# An antibody Fv against a GIY-YIG domain protein

The binder covers a mostly helical, lysine-rich surface near the C-terminus of its target, a Bacteroidota protein containing a GIY-YIG catalytic domain. Every structure and outcome here is computed, not measured in an assay.

Target sequence: MHFVYIIYSQKVDQFYIGETEDIENRLLKHNTGFFKNSFTAKTNDWKLFFSISCYNRTQAQKIEKHIKKMKSRKYIQNLKKHPNISKKLLLKY

Starting Fv: VH: QVQLQQSAAELARPGASVKMSCKASGYTFTDHAMHWIKQRPGQGLEWIGYIYAKYDVDEYNQKFRDKTTLTADKSSSTAYMQLSSLTSEDSAVYYCAREHPDNDAFDYWGQGTLVTVSA VL: QAVVTQESALTTSPGETVTLTCRSSTGAIITDHNVNWVQEKPDHLFTGLIGGTSSRVPGVPARFSGSLIGDKAALTITGAQTEDEAIYFCALRYSTHHVFGGGTKLTVL

Binder residues are labelled VH or VL and numbered sequentially along each chain. Each mutant is built on and compared with the reference, the best design so far.

## VH A33V

VH A33, in CDR-H1, grazes target H82. How does valine change affinity? It probably raises it, and this mutant becomes the reference.

Valine also only grazes H82, but VH Y52 now packs against target N78. Target K81 gains a salt bridge with VH E99 and loses a backbone hydrogen bond with VH P101. The extra bulk may help by settling neighbouring loops.

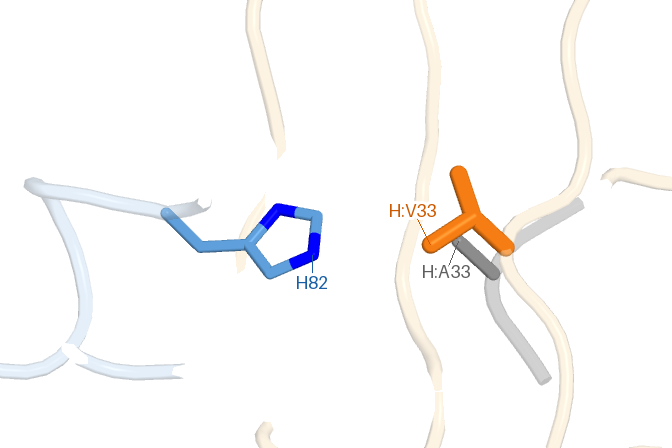
VH A33V beside target H82, with the old side chain gray, the new one orange and the target blue. Throughout, dashed lines are the polar contacts of just the one model drawn; the text follows the consensus of the predictions, so the two can differ.

## VH V33I

VH V33 lightly touches target H82. Is isoleucine deleterious to binding? Yes, it is predicted to be severely so.

No reliable bound structure emerges. The site may have room for valine but not for one more carbon.

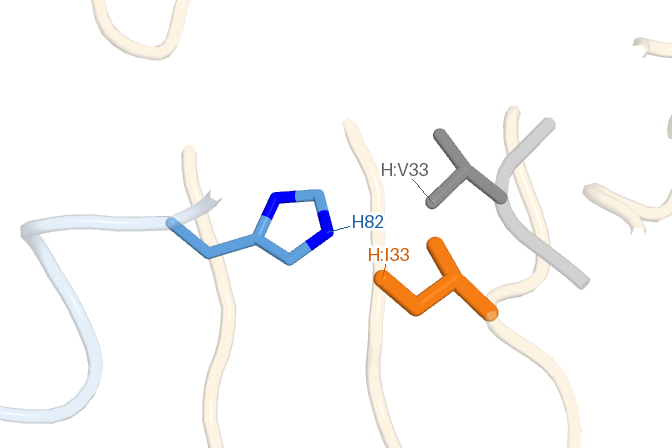
VH V33I beside target H82.

## VH D104N and VL Y94L

VH D104, in CDR-H3, forms a salt bridge with target K81, while VL Y94 has no steady target contact. Do asparagine and leucine improve recognition? No, predicted recognition worsens sharply.

The binder cannot be placed with confidence. Losing the charge opposite K81 is a plausible cause, though the two replacements cannot be separated.

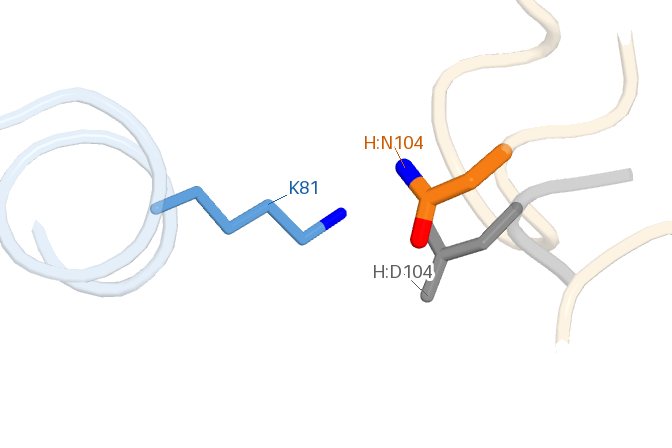
VH D104N near target K81.

## VH D104A

Here alanine alone replaces the aspartate that pairs with target K81. What happens to complex formation? It is predicted to be strongly disfavoured.

Again the binding geometry is uncertain. This replacement isolates VH D104 and suggests that its carboxylate anchors the lysine.

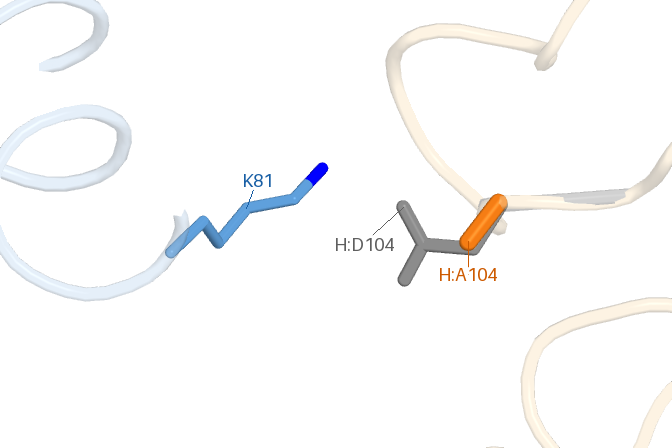
VH D104A near target K81, overlaid on the earlier design's pose.

## VH D102S and VL R93V

VH D102 forms a salt bridge with target K74, and VL R93 brushes target K81. How do serine and valine change affinity? They probably lower it.

Serine only grazes K74, valine has no steady contact, and VH D56 loses its salt bridge to target K88. Weaker charge pairing may explain the drop, but either replacement could be responsible.

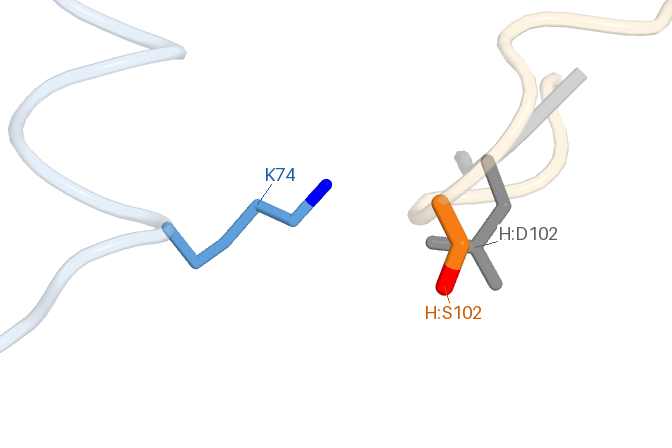
VH D102S near target K74.

## VL T96W

VL T96, in CDR-L3, rests against target P83. Is tryptophan deleterious to binding? Yes, a large loss is predicted.

The complex has no dependable arrangement, perhaps because the indole is too bulky for the space beside the proline.

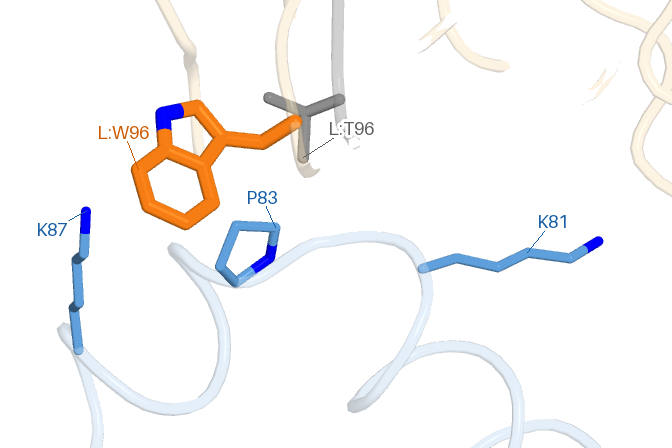
VL T96W with target K81, P83 and K87.

## VH Y55V and VH E59D

In CDR-H2, VH Y55 packs against target Y75, N78 and I85, with a hydrogen bond to N78 and a backbone hydrogen bond to K88. VH E59 hydrogen-bonds to target N84. Do valine and aspartate improve recognition? Yes, predicted recognition improves, and both enter the reference.

Valine retains all but the N78 contacts, and aspartate only skims N84. VH D31 gains packing and a salt bridge with target K74, and VH V33 now packs against target H82. Meanwhile, H82 loses its hydrogen bond with VH Y50 and its packing with VH Y52, and the salt bridge from VH D56 to K88 disappears. The shorter side chains may let the binder reseat toward CDR-H1.

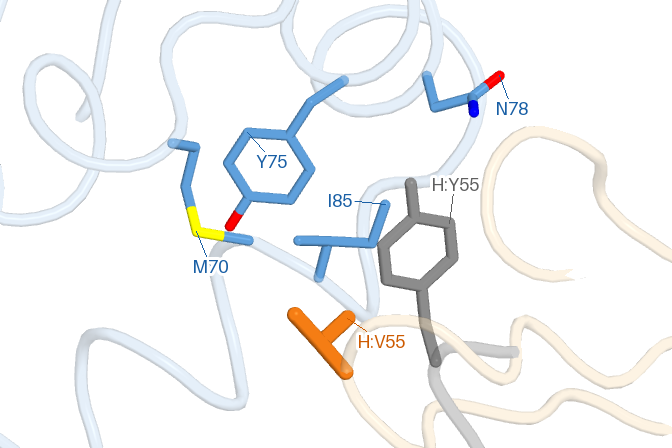
VH Y55V with target M70, Y75, N78 and I85.

## VL H97V

VL H97 makes no lasting contact with the target. What does valine do to complex formation? It is predicted to leave it about the same.

Valine makes no lasting contact either, which likely explains the indifference. The reference keeps histidine.

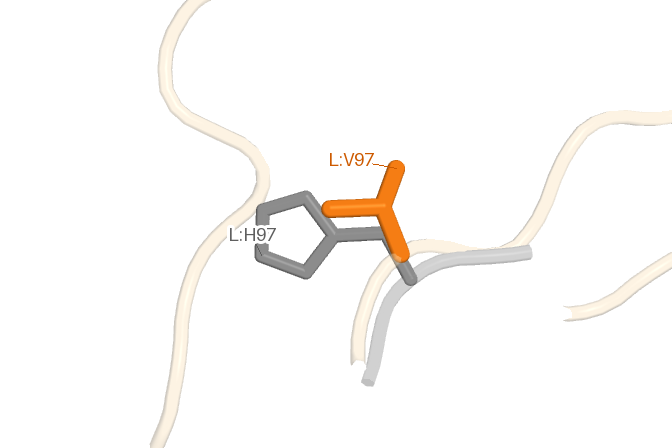
VL H97V, with no target residue close enough to draw.

## VL T96F

Phenylalanine replaces the threonine lying against target P83. How does this change affinity? It probably lowers it greatly.

The ring packs against both K81 and P83 of the target, so added contact is no guarantee of benefit. Together with tryptophan, it suggests that aromatic bulk here disturbs the fit.

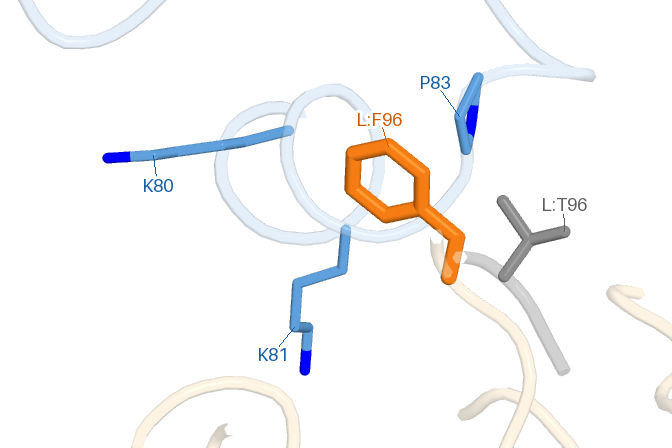
VL T96F with target K80, K81 and P83.

## VH V55Y

VH V55 packs against target Y75 and I85 and makes a backbone hydrogen bond to K88. Is restoring tyrosine, with VH D59 retained, deleterious to binding? Yes, it is predicted to be.

Tyrosine recovers its contacts with target N78, and the earlier contacts of VH Y50, Y52 and D56 return. However, VH D31 releases target K74 and VH V33 stops packing against target H82. This isolates a benefit of valine, which seems to allow closer engagement of CDR-H1.

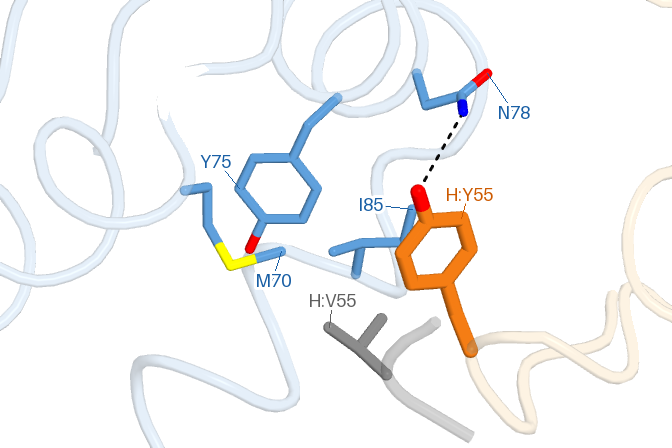
VH V55Y with target M70, Y75, N78 and I85.

## VH Y50F

VH Y50 packs against target H82. Does phenylalanine improve recognition? No, predicted recognition worsens.

The ring still meets H82, and the reference has no hydrogen bond from this hydroxyl to the target. The contacts do not explain the loss.

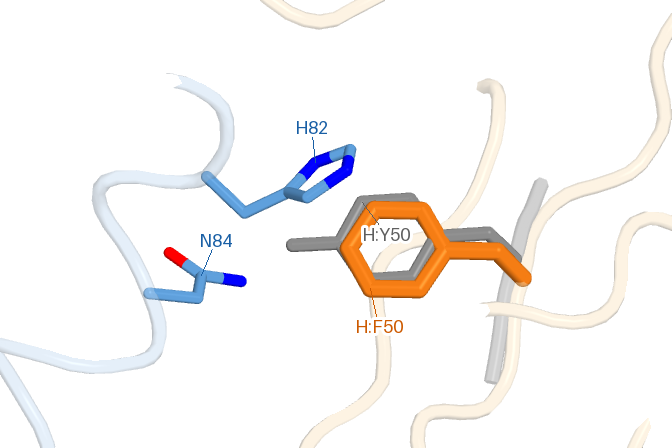
VH Y50F with target H82 and N84.

## VH D104Y

VH D104 both packs against target K81 and pairs with its charge. What does tyrosine do to complex formation? It is predicted to disfavour it heavily.

No trustworthy complex results. Like alanine and asparagine, tyrosine is uncharged, which again points to a need for the salt bridge.

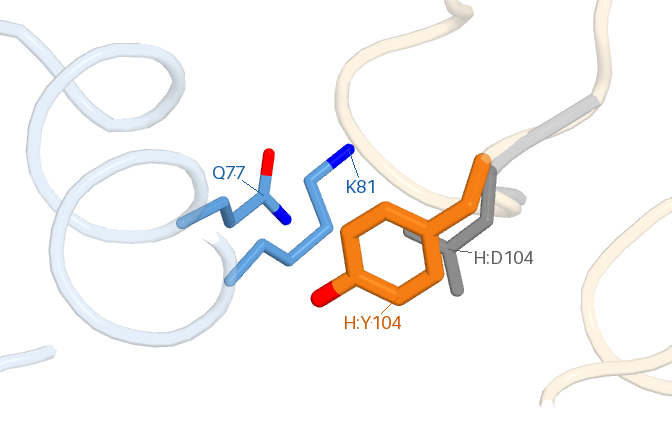
VH D104Y with target Q77 and K81, overlaid on the earlier design's pose.

## VH H100D

VH H100, in CDR-H3, makes a backbone hydrogen bond to target K81. How does aspartate change affinity? It probably raises it, and the replacement joins the reference.

Aspartate only brushes K81. VH H32 gains a hydrogen bond to target K74 as VH D31 loses its salt bridge there, and VH P101 packs against target Q77. The benefit may be indirect, through loop shape or added negative charge facing a basic surface.

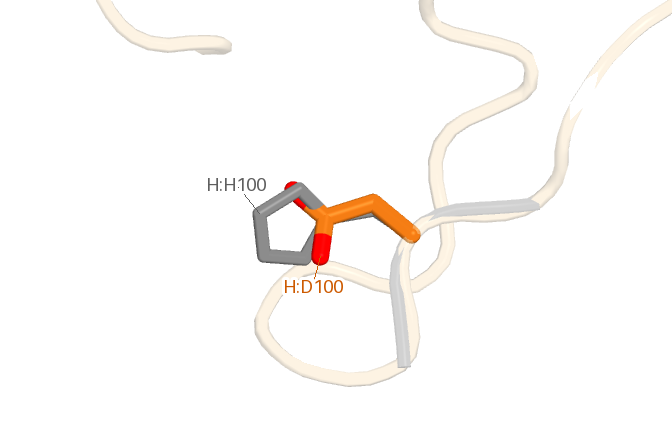
VH H100D, with no target residue near enough to draw.

## VL I29V and VL N34L

Neither VL I29 nor VL N34, both in CDR-L1, steadily touches the target. Are valine and leucine deleterious to binding? No, together they are predicted to be neutral.

The new side chains also lack steady contacts, the likely reason. Neither is carried forward.

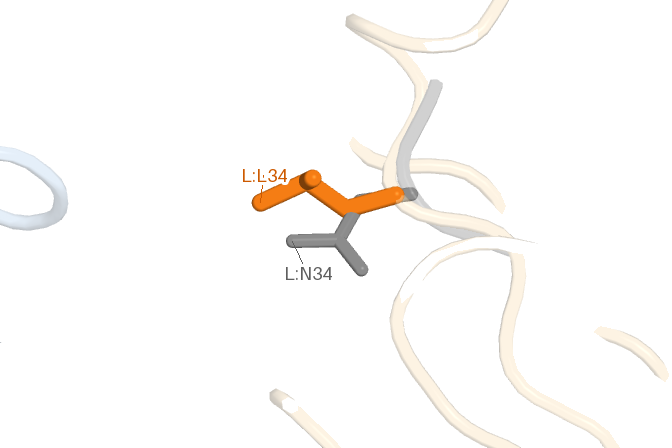
VL N34L, with no target residue in drawing range.

## VH K54F and VH P101K

VH K54 packs against target M70 and Y75. VH P101 packs against target K74 and Q77 and makes a backbone hydrogen bond to K81. Do phenylalanine and lysine improve recognition? No, predicted recognition is far worse.

Phenylalanine adds target S72 to its contacts, while lysine loses Q77. New salt bridges join VH D31 to target K74 and VH D58 to target K88, but VH D31 and H32 lose hydrogen bonds and VH V55 leaves target I85. Exchanging a rigid proline for a positive charge among target lysines may be costly, though phenylalanine could also be responsible.

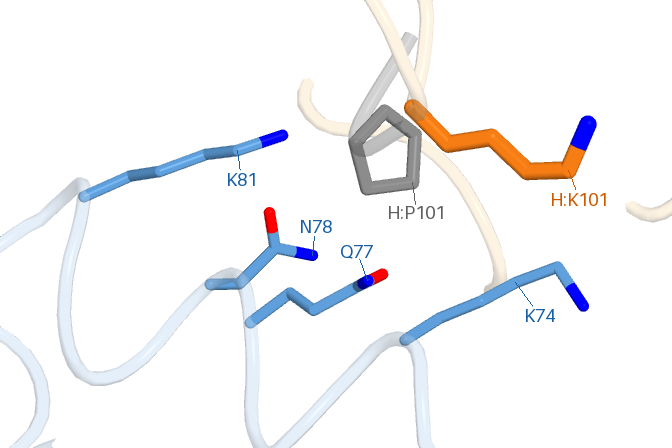
VH P101K with target K74, Q77, N78 and K81.

## VH Y52F

VH Y52 packs against target Y75, N78 and I85 and hydrogen-bonds to N78. What does phenylalanine do to complex formation? Little change is predicted.

The ring keeps its packing, although the hydrogen bond goes and VH P101 slips off target Q77. The hydroxyl therefore seems dispensable. The reference keeps tyrosine.

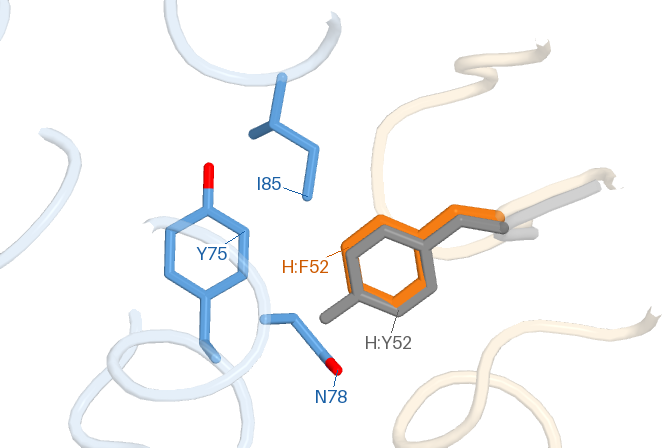
VH Y52F with target Y75, N78 and I85.

## VL H33N

VL H33, in CDR-L1, has no stable target contact. How does asparagine change affinity? It probably leaves it unchanged.

Asparagine also stays off the target, so the position appears peripheral. The reference stands.

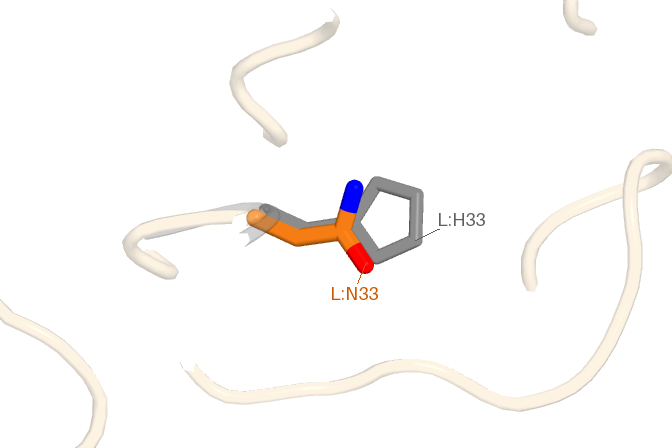
VL H33N, with no target residue close enough to show.

## What this target wants from a binder

The best design carries VH A33V, Y55V, E59D and H100D. Its modelled interface is confident, and it is predicted to bind far better than the starting Fv.

Final Fv: VH: QVQLQQSAAELARPGASVKMSCKASGYTFTDHVMHWIKQRPGQGLEWIGYIYAKVDVDDYNQKFRDKTTLTADKSSSTAYMQLSSLTSEDSAVYYCAREDPDNDAFDYWGQGTLVTVSA VL: QAVVTQESALTTSPGETVTLTCRSSTGAIITDHNVNWVQEKPDHLFTGLIGGTSSRVPGVPARFSGSLIGDKAALTITGAQTEDEAIYFCALRYSTHHVFGGGTKLTVL

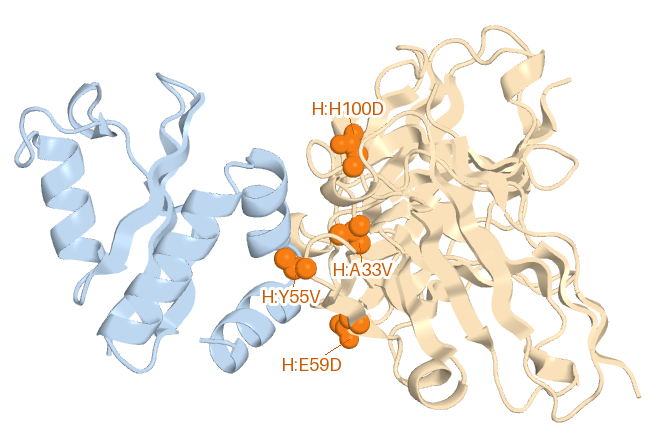
The final complex, with the target pale blue, the binder pale orange and side chains that differ from the start as orange spheres.

The predictions favour an interface carried mainly by VH, with acidic CDR-H3 residues facing the basic surface. The clearest preference is aspartate at VH 104, paired with target K81. Aspartate is also favoured at VH 100, while VH P101 and D102 are worth keeping on the weaker evidence of paired replacements.

Around target H82, the predictions favour valine at VH 33 and tyrosine at VH 50. Against target Y75 and I85, they favour compact valine at VH 55 and accept either tyrosine or phenylalanine at VH 52. The tested CDR-L1 positions and VL 97 appear tolerant.

They argue against removing the charge at VH 104, enlarging VH 33 to isoleucine, or putting an aromatic ring in place of the small threonine at VL 96, beside target P83.